# Designing a minibinder for an Xre/MbcA/ParS-like antitoxin domain

A phenylalanine near the end of the target's chain lends its aromatic ring to a largely helical site of mixed hydrophobic, polar and positively charged residues. The target is an antitoxin Xre/MbcA/ParS-like toxin-binding domain-containing protein from Alteromonadales.

Target sequence: MLDEYAVIKAQKILQNWKASSVQIDSILPLGVNETELEERSRLILQIDQALKIMFNNPDNINGFMRMPNHNGTFKGKTPLEVVSSGGLNELIKVLDHLKEGLFIK

Starting binder, 94 residues: MSEEERERSERFLEAVRPILRRALAEPDKERQAGMTEVEILDAWDEAFPEVGDAPPEMKELRMRQLEISERASREPDAAEAHERAAEEFLALVE

This is the structural model for those sequences.
Amino acid sequence: MLDEYAVIKAQKILQNWKASSVQIDSILPLGVNETELEERSRLILQIDQALKIMFNNPDNINGFMRMPNHNGTFKGKTPLEVVSSGGLNELIKVLDHLKEGLFIK
Amino acid sequence: MSEEERERSERFLEAVRPILRRALAEPDKERQAGMTEVEILDAWDEAFPEVGDAPPEMKELRMRQLEISERASREPDAAEAHERAAEEFLALVE
Repeated sequence: MLDEYAVIKAQKILQNWKASSVQIDSILPLGVNETELEERSRLILQIDQALKIMFNNPDNINGFMRMPNHNGTFKGKTPLEVVSSGGLNELIKVLDHLKEGLFIK
Repeated sequence: MSEEERERSERFLEAVRPILRRALAEPDKERQAGMTEVEILDAWDEAFPEVGDAPPEMKELRMRQLEISERASREPDAAEAHERAAEEFLALVE
């Protein structure tokens, strides 16, 4: 059963990151399997909370998402570009990268 | 921690306790785990609506919860792992 609340919340997060409508459709394509759409949505929610734990203000979150990052996970692309270019696997990679940053401390 | 931060933190903890108790009562622990995470994230946003509203102590509490969840995801028996994780989460917030 599709958790529409999680999908709607994920869409709002992407808007807050200033994702374009094309990027949002790529990240959360409504034509995919409902289970995968729910899983993608939950990953977006988890990524967002990781960012809120890391940063003290929304400008730093938005800056992080929109600035090129040369770490091996992002390879010179912006984090928003990385989550937009891949499916489930890229979302997982981004979340894992953020968790590593949180847990090092 | 300021009085406002303490009040917000208490509201988060009060919201999370019943979520975790319900999760422990749910027979399908694996299915419930994803819904529980969304409920906790929503409780966080209600208590700390702006990025700077959450005090360091609550960020640390949330990081500990995330570590417990990460360890549980590595376990071979998903149902048992999710039940143990929920018990550990509840112990952190009681």

All structures and outcomes here are computed, with binding judged from predicted interfaces rather than measured. Each round makes substitutions in the running best, initially the starting binder. Residues belong to the binder unless marked as the target's.

## Round 1: E37S and E67I

E37 in helix 2 grazes target Q46, and E67 in helix 3 rests against target F103. What happens when they become serine and isoleucine?

Result: The variant is a far poorer predicted binder and is discarded. It has no reliable placement on the target, leaving the cause unclear.

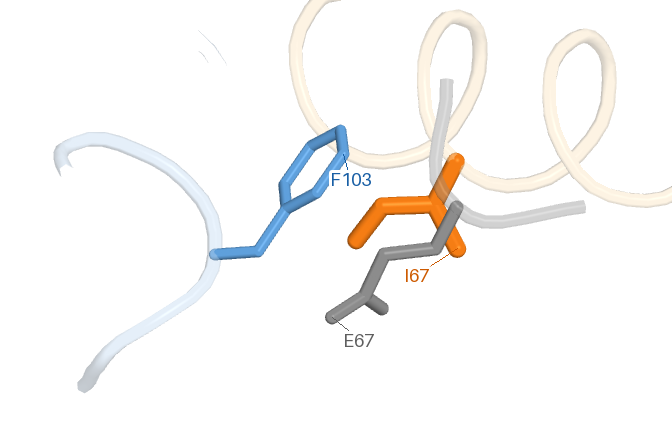
E67I beside target F103, with the old side chain gray, the new one orange and target residues blue. Only one of the repeated predictions is pictured each time, with dashes for its possible hydrogen bonds; some don't hold up in repeat predictions, and the text doesn't count them.

## Round 2: K59V, M63S and E67Y

In helix 3, K59 lies against target I53 and hydrogen-bonds to its backbone and to target N56. M63 contacts target I53 and L102, while E67 meets target F103. How do these replacements compare?

Result: This is a much poorer predicted binder, so the starting design stays. No trustworthy pose emerges. Shortening residues 59 and 63 may leave hydrophobic target surface uncovered.

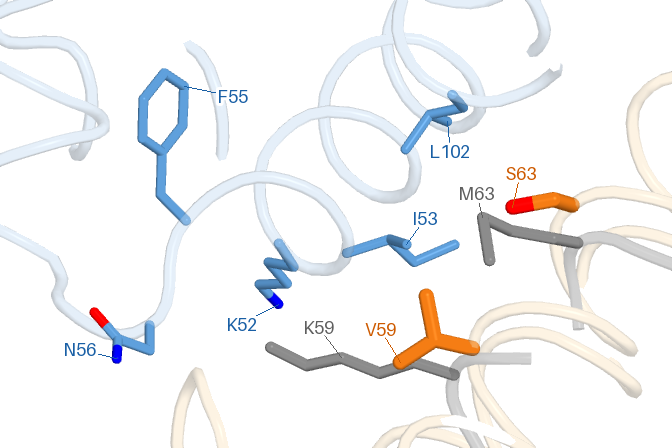
K59V and M63S with target K52, I53, F55, N56 and L102.

## Round 3: E14A, M35V and R62Q

E14 in helix 1 and M35 in helix 2 make no lasting target contact. R62 in helix 3 touches target Q49 and I53, hydrogen-bonding to the former. What do smaller, neutral residues do here?

Result: They give a better predicted binder, the new running best. A14 and V35 stay clear of the target, and Q62 keeps only the I53 contact. E37 gains a hydrogen bond to target Q46, and M63 trades target I53 for F103. Removing arginine near a positively charged site may help, but no substitution is isolated.

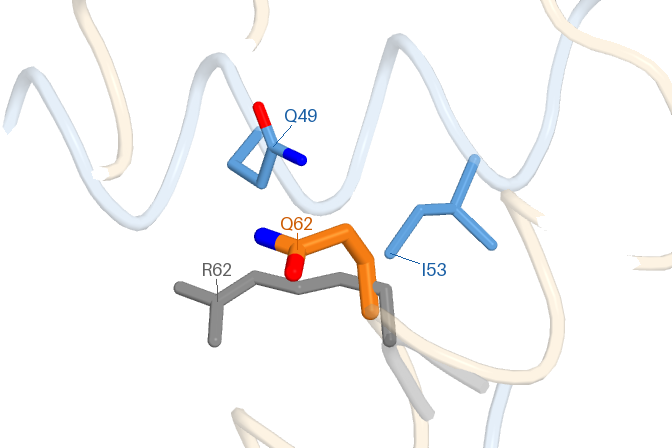
R62Q with target Q49 and I53.

## Round 4: D45Q and E70D

D45 in helix 2 forms salt bridges with target K9 and K52. E70 in helix 3 pairs with target K99 but sits near the like-charged target D96. What follows from neutralizing one acid and shortening the other?

Result: The design is a poorer predicted binder and is set aside. D70 retains the K99 salt bridge, whereas Q45 only hydrogen-bonds to target K52. Lost charge pairing at position 45 is the likelier cost.

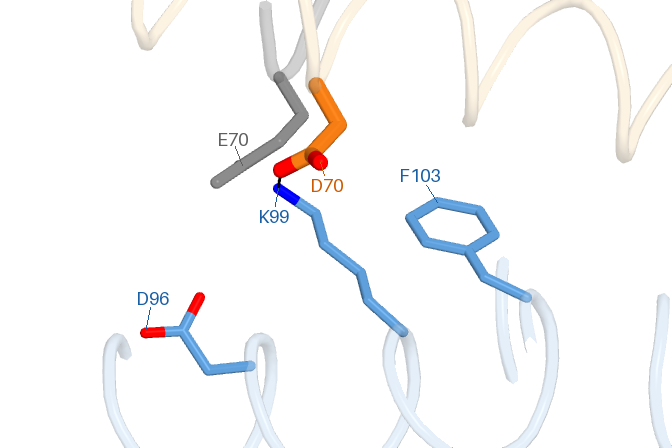
E70D with target D96, K99 and F103.

## Round 5: K59P, M63S and E67R

K59 now touches target I53 and hydrogen-bonds to target N56 and the F55 backbone. M63 covers target L102 and F103, and E67 also meets F103. How do proline, serine and arginine fare?

Result: A far poorer predicted binder emerges, and the running best stands. R67 hydrogen-bonds to the target F103 backbone, but P59 keeps only the I53 contact and S63 hardly reaches the target. Thinner packing, and proline's tendency to disturb helices, may outweigh the new bond.

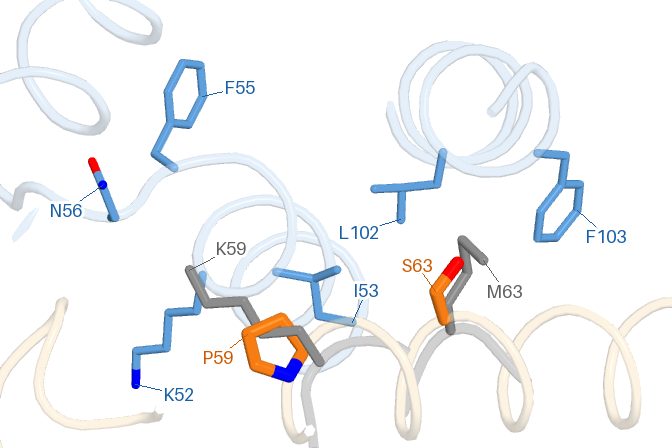
K59P and M63S with target K52, I53, F55, N56, L102 and F103.

## Round 6: V38A, L41P and D42F

Along helix 2, V38 touches target Y5, and L41 contacts target L45 and Q49. D42 hydrogen-bonds to target Y5 and pairs with target K9. What does reshaping this face do?

Result: It yields a much poorer predicted binder, which is dropped. No dependable pose is found. Plausible causes include a proline inside the helix, a smaller residue 38 and the missing acid at 42.

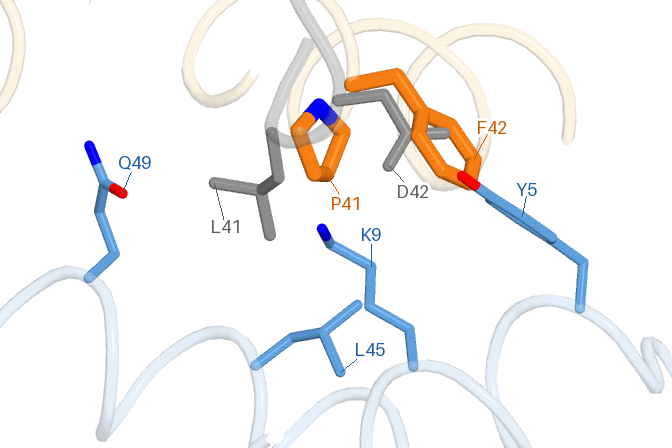
D42F and L41P, overlaid on the earlier design's pose, with target Y5, K9, L45 and Q49.

## Round 7: D45N and L66H

D45 bridges target K9 and K52, while L66 in helix 3 lightly brushes target A50, I53, L102 and F103. How do asparagine and histidine compare?

Result: The variant is a far poorer predicted binder and is not kept. Its placement is uncertain. Asparagine preserves aspartate's shape without its charge, and histidine brings polarity to a hydrophobic patch, so either could be responsible.

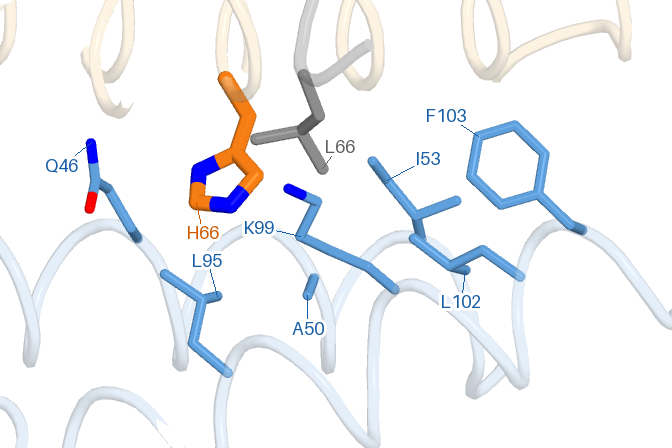
L66H with target Q46, A50, I53, L95, K99, L102 and F103.

## Round 8: W44K and E67R

W44 in helix 2 leans on target Q49, and E67 on target F103. What is the effect of making both positive?

Result: This makes a poorer predicted binder, leaving the running best unchanged. R67 still contacts F103, but K44 only skims Q49. Losing the broad tryptophan ring may hurt, as may adding positive charge near the target's lysines.

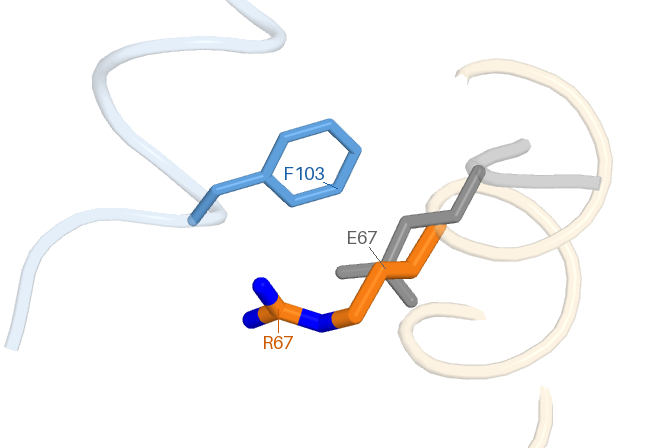
E67R beside target F103.

## Round 9: E37V and E70L

E37 hydrogen-bonds to target Q46, and E70 lies near target D96 while pairing with target K99. What happens when both turn hydrophobic?

Result: The pair produces a poorer predicted binder and is not carried forward. V37 rests on target R42 and L70 on target K99. The new packing may not repay the lost polar interactions in this pose.

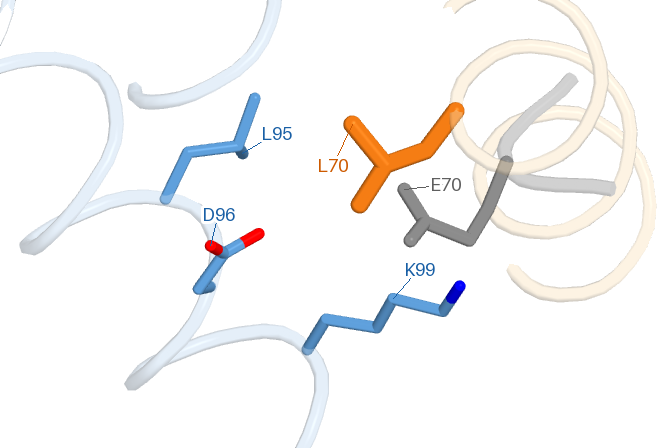
E70L with target L95, D96 and K99.

## Round 10: V51S and K59M

V51, in the loop between helices 2 and 3, contacts target N56, N57, P58 and I61. K59 touches target I53 and hydrogen-bonds to target F55 and N56. How do serine and methionine fare?

Result: This design is a better predicted binder and becomes the running best. The pose shifts. S51 hydrogen-bonds to the target K52 backbone and pairs backbone to backbone with target N56. M59 keeps the I53 contact, V35 reaches target Y5, and E37 leaves target Q46. Backbone bonding may seat the loop more firmly, though the substitutions are not tested separately.

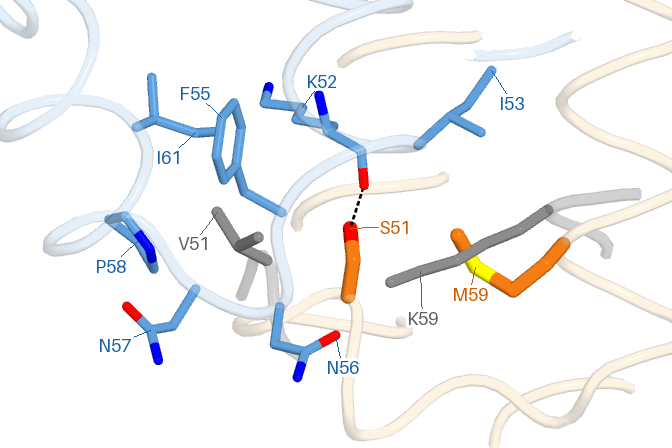
V51S and K59M with target K52, I53, F55, N56, N57, P58 and I61.

## Round 11: V35K, E50G and L66T

V35 touches target Y5, and loop residue E50 meets target N57 and P58. L66 now nestles among target Q46, Q49, A50 and I53. What do these substitutions bring?

Result: They give a much poorer predicted binder, which is discarded. No reliable pose appears. Glycine may loosen the loop, while lysine and threonine may fit the hydrophobic contacts less well.

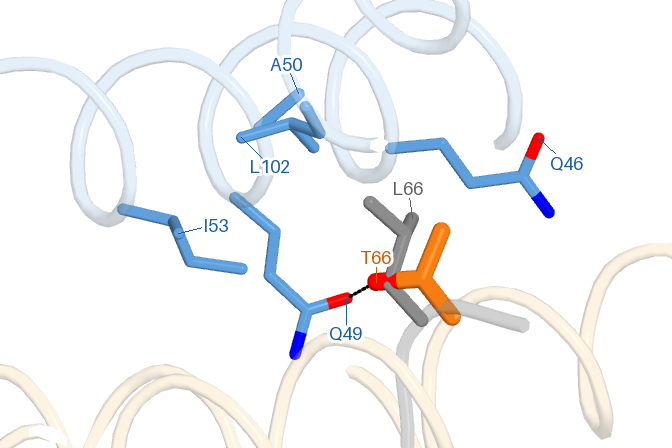
L66T with target Q46, Q49, A50, I53 and L102.

## Round 12: Q62Y and E70L

Q62 contacts target Q49 and I53, hydrogen-bonding to Q49 through its own backbone. E70 touches target Q46, pairs with target K99 and remains near target D96. How do tyrosine and leucine compare?

Result: The variant is a better predicted binder and takes over as the running best. Y62 preserves the glutamine's contacts, and L70 lies against target Q46, L95 and K99. Broader hydrophobic coverage and relief from D96 repulsion may help. E70L also appears in the poorer round 9 design, so the shifted pose or the accompanying substitution probably matters.

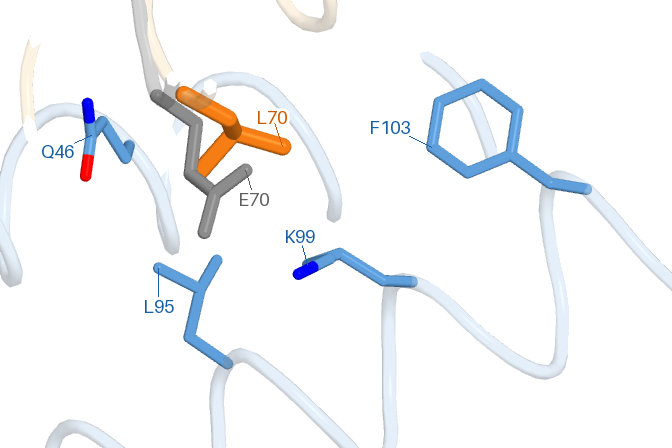
E70L with target Q46, L95, K99 and F103.

## Round 13: E30K, P49L and M59I

E30 in helix 2 grazes target L2, loop residue P49 grazes target P58, and M59 rests on target I53. What follows from changing them together?

Result: A far poorer predicted binder results, so the running best stays. The pose moves, K30 and L49 make no lasting contact, and I59 only brushes I53. S51 loses its backbone pairing with target N56. Proline may have shaped the loop, and branched isoleucine may lack methionine's reach.

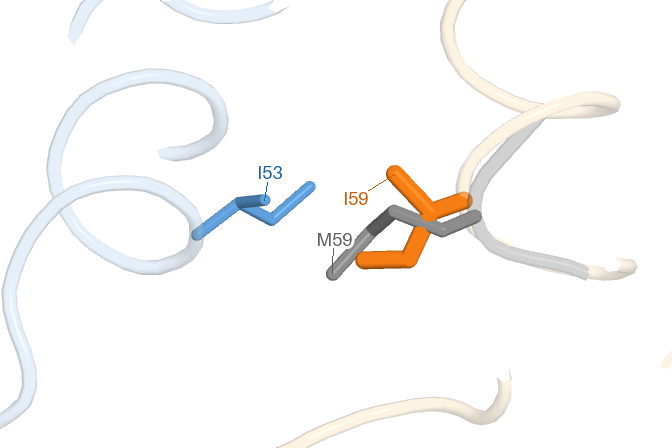
M59I beside target I53, with the old binder overlaid on the new pose.

## Round 14: E37D and P49H

E37 now skims target R42 and L45, and P49 skims target P58. How much do these light contacts matter?

Result: The variant is a much poorer predicted binder and is dropped. Neither new residue steadily touches the target. As in round 13, V35 leaves target Y5 and the S51 backbone bond to target N56 disappears, suggesting that P49 matters for loop shape more than for contact.

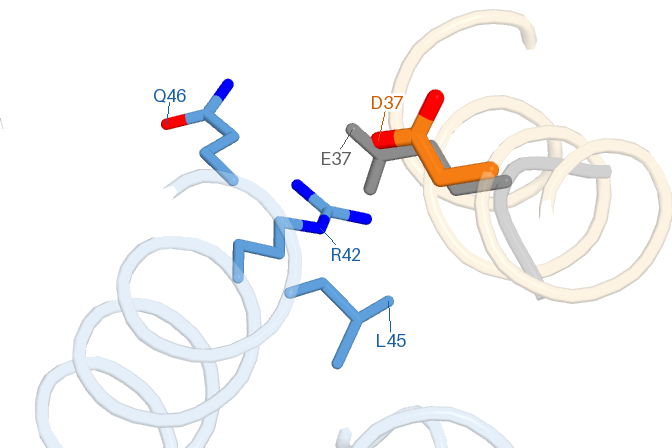
E37D with target R42, L45 and Q46.

## Round 15: E67T and S73E

In helix 3, E67 touches target F103, and S73 hydrogen-bonds to target Q46. What does moving the glutamate along the helix do?

Result: It makes a poorer predicted binder, which is set aside. E73 keeps the Q46 bond and gains a salt bridge with target R42, but T67 only grazes target I104. M63, L66 and L70 lose contact with target F103, I53 and L95, respectively. That lost packing probably outweighs the added charge pair.

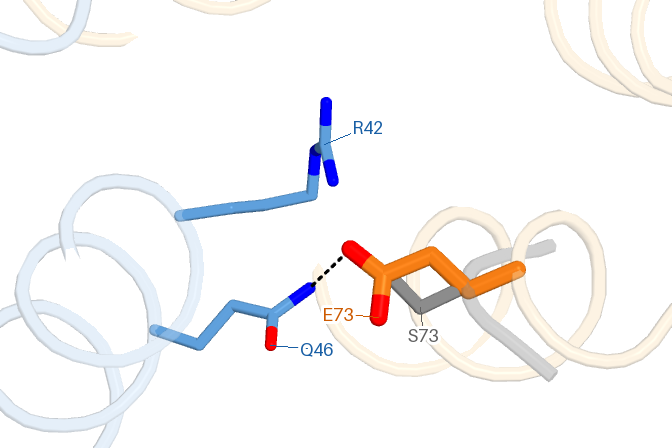
S73E with target R42 and Q46.

## Round 16: G34L, D45W and G52N

G34 in helix 2 brushes target L2, D45 bridges target K9 and K52, and loop residue G52 pairs backbone to backbone with target N56. How do larger residues fare?

Result: This is a far poorer predicted binder and is not kept. It finds no convincing pose. Tryptophan removes the charge at 45, and replacing the glycines may crowd the interface or strain the loop.

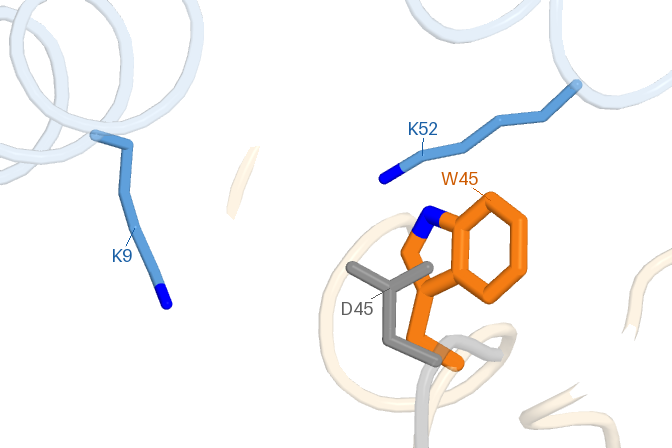
D45W with target K9 and K52.

## The final design

The best design comes from round 12 and carries E14A, M35V, V51S, K59M, R62Y and E70L. It is a far better predicted binder than the start, with a confidently modelled interface.

Final sequence: MSEEERERSERFLAAVRPILRRALAEPDKERQAGVTEVEILDAWDEAFPESGDAPPEMMELYMRQLEISLRASREPDAAEAHERAAEEFLALVE

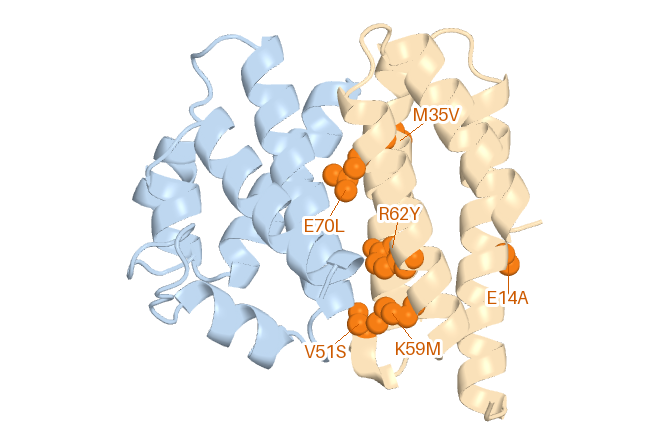
The whole final complex, with the target pale blue, the binder pale orange and side chains that differ from the start as orange spheres.

## What this target wants

On helix 2, the predictions favor acids at 42 and 45 facing target K9, with D45 also reaching target K52. Hydrophobic V35, V38 and L41 cover target L2, Y5 and L45. In the loop, they favor P49, a small polar S51 and G52, an arrangement that bonds to the target backbone at K52 and N56.

On helix 3, they favor M59, Y62, M63 and L66 around target I53, with M63 and E67 against target F103. In this pose, leucine at 70 suits target L95 and K99, while Q65, S69 and S73 hydrogen-bond to target Q49 and Q46.

The predictions disfavor neutralizing D45, replacing P49 or E67, introducing helix prolines, and placing small or polar residues at 63 and 66. Because substitutions always come in groups, these preferences are inferences from combinations.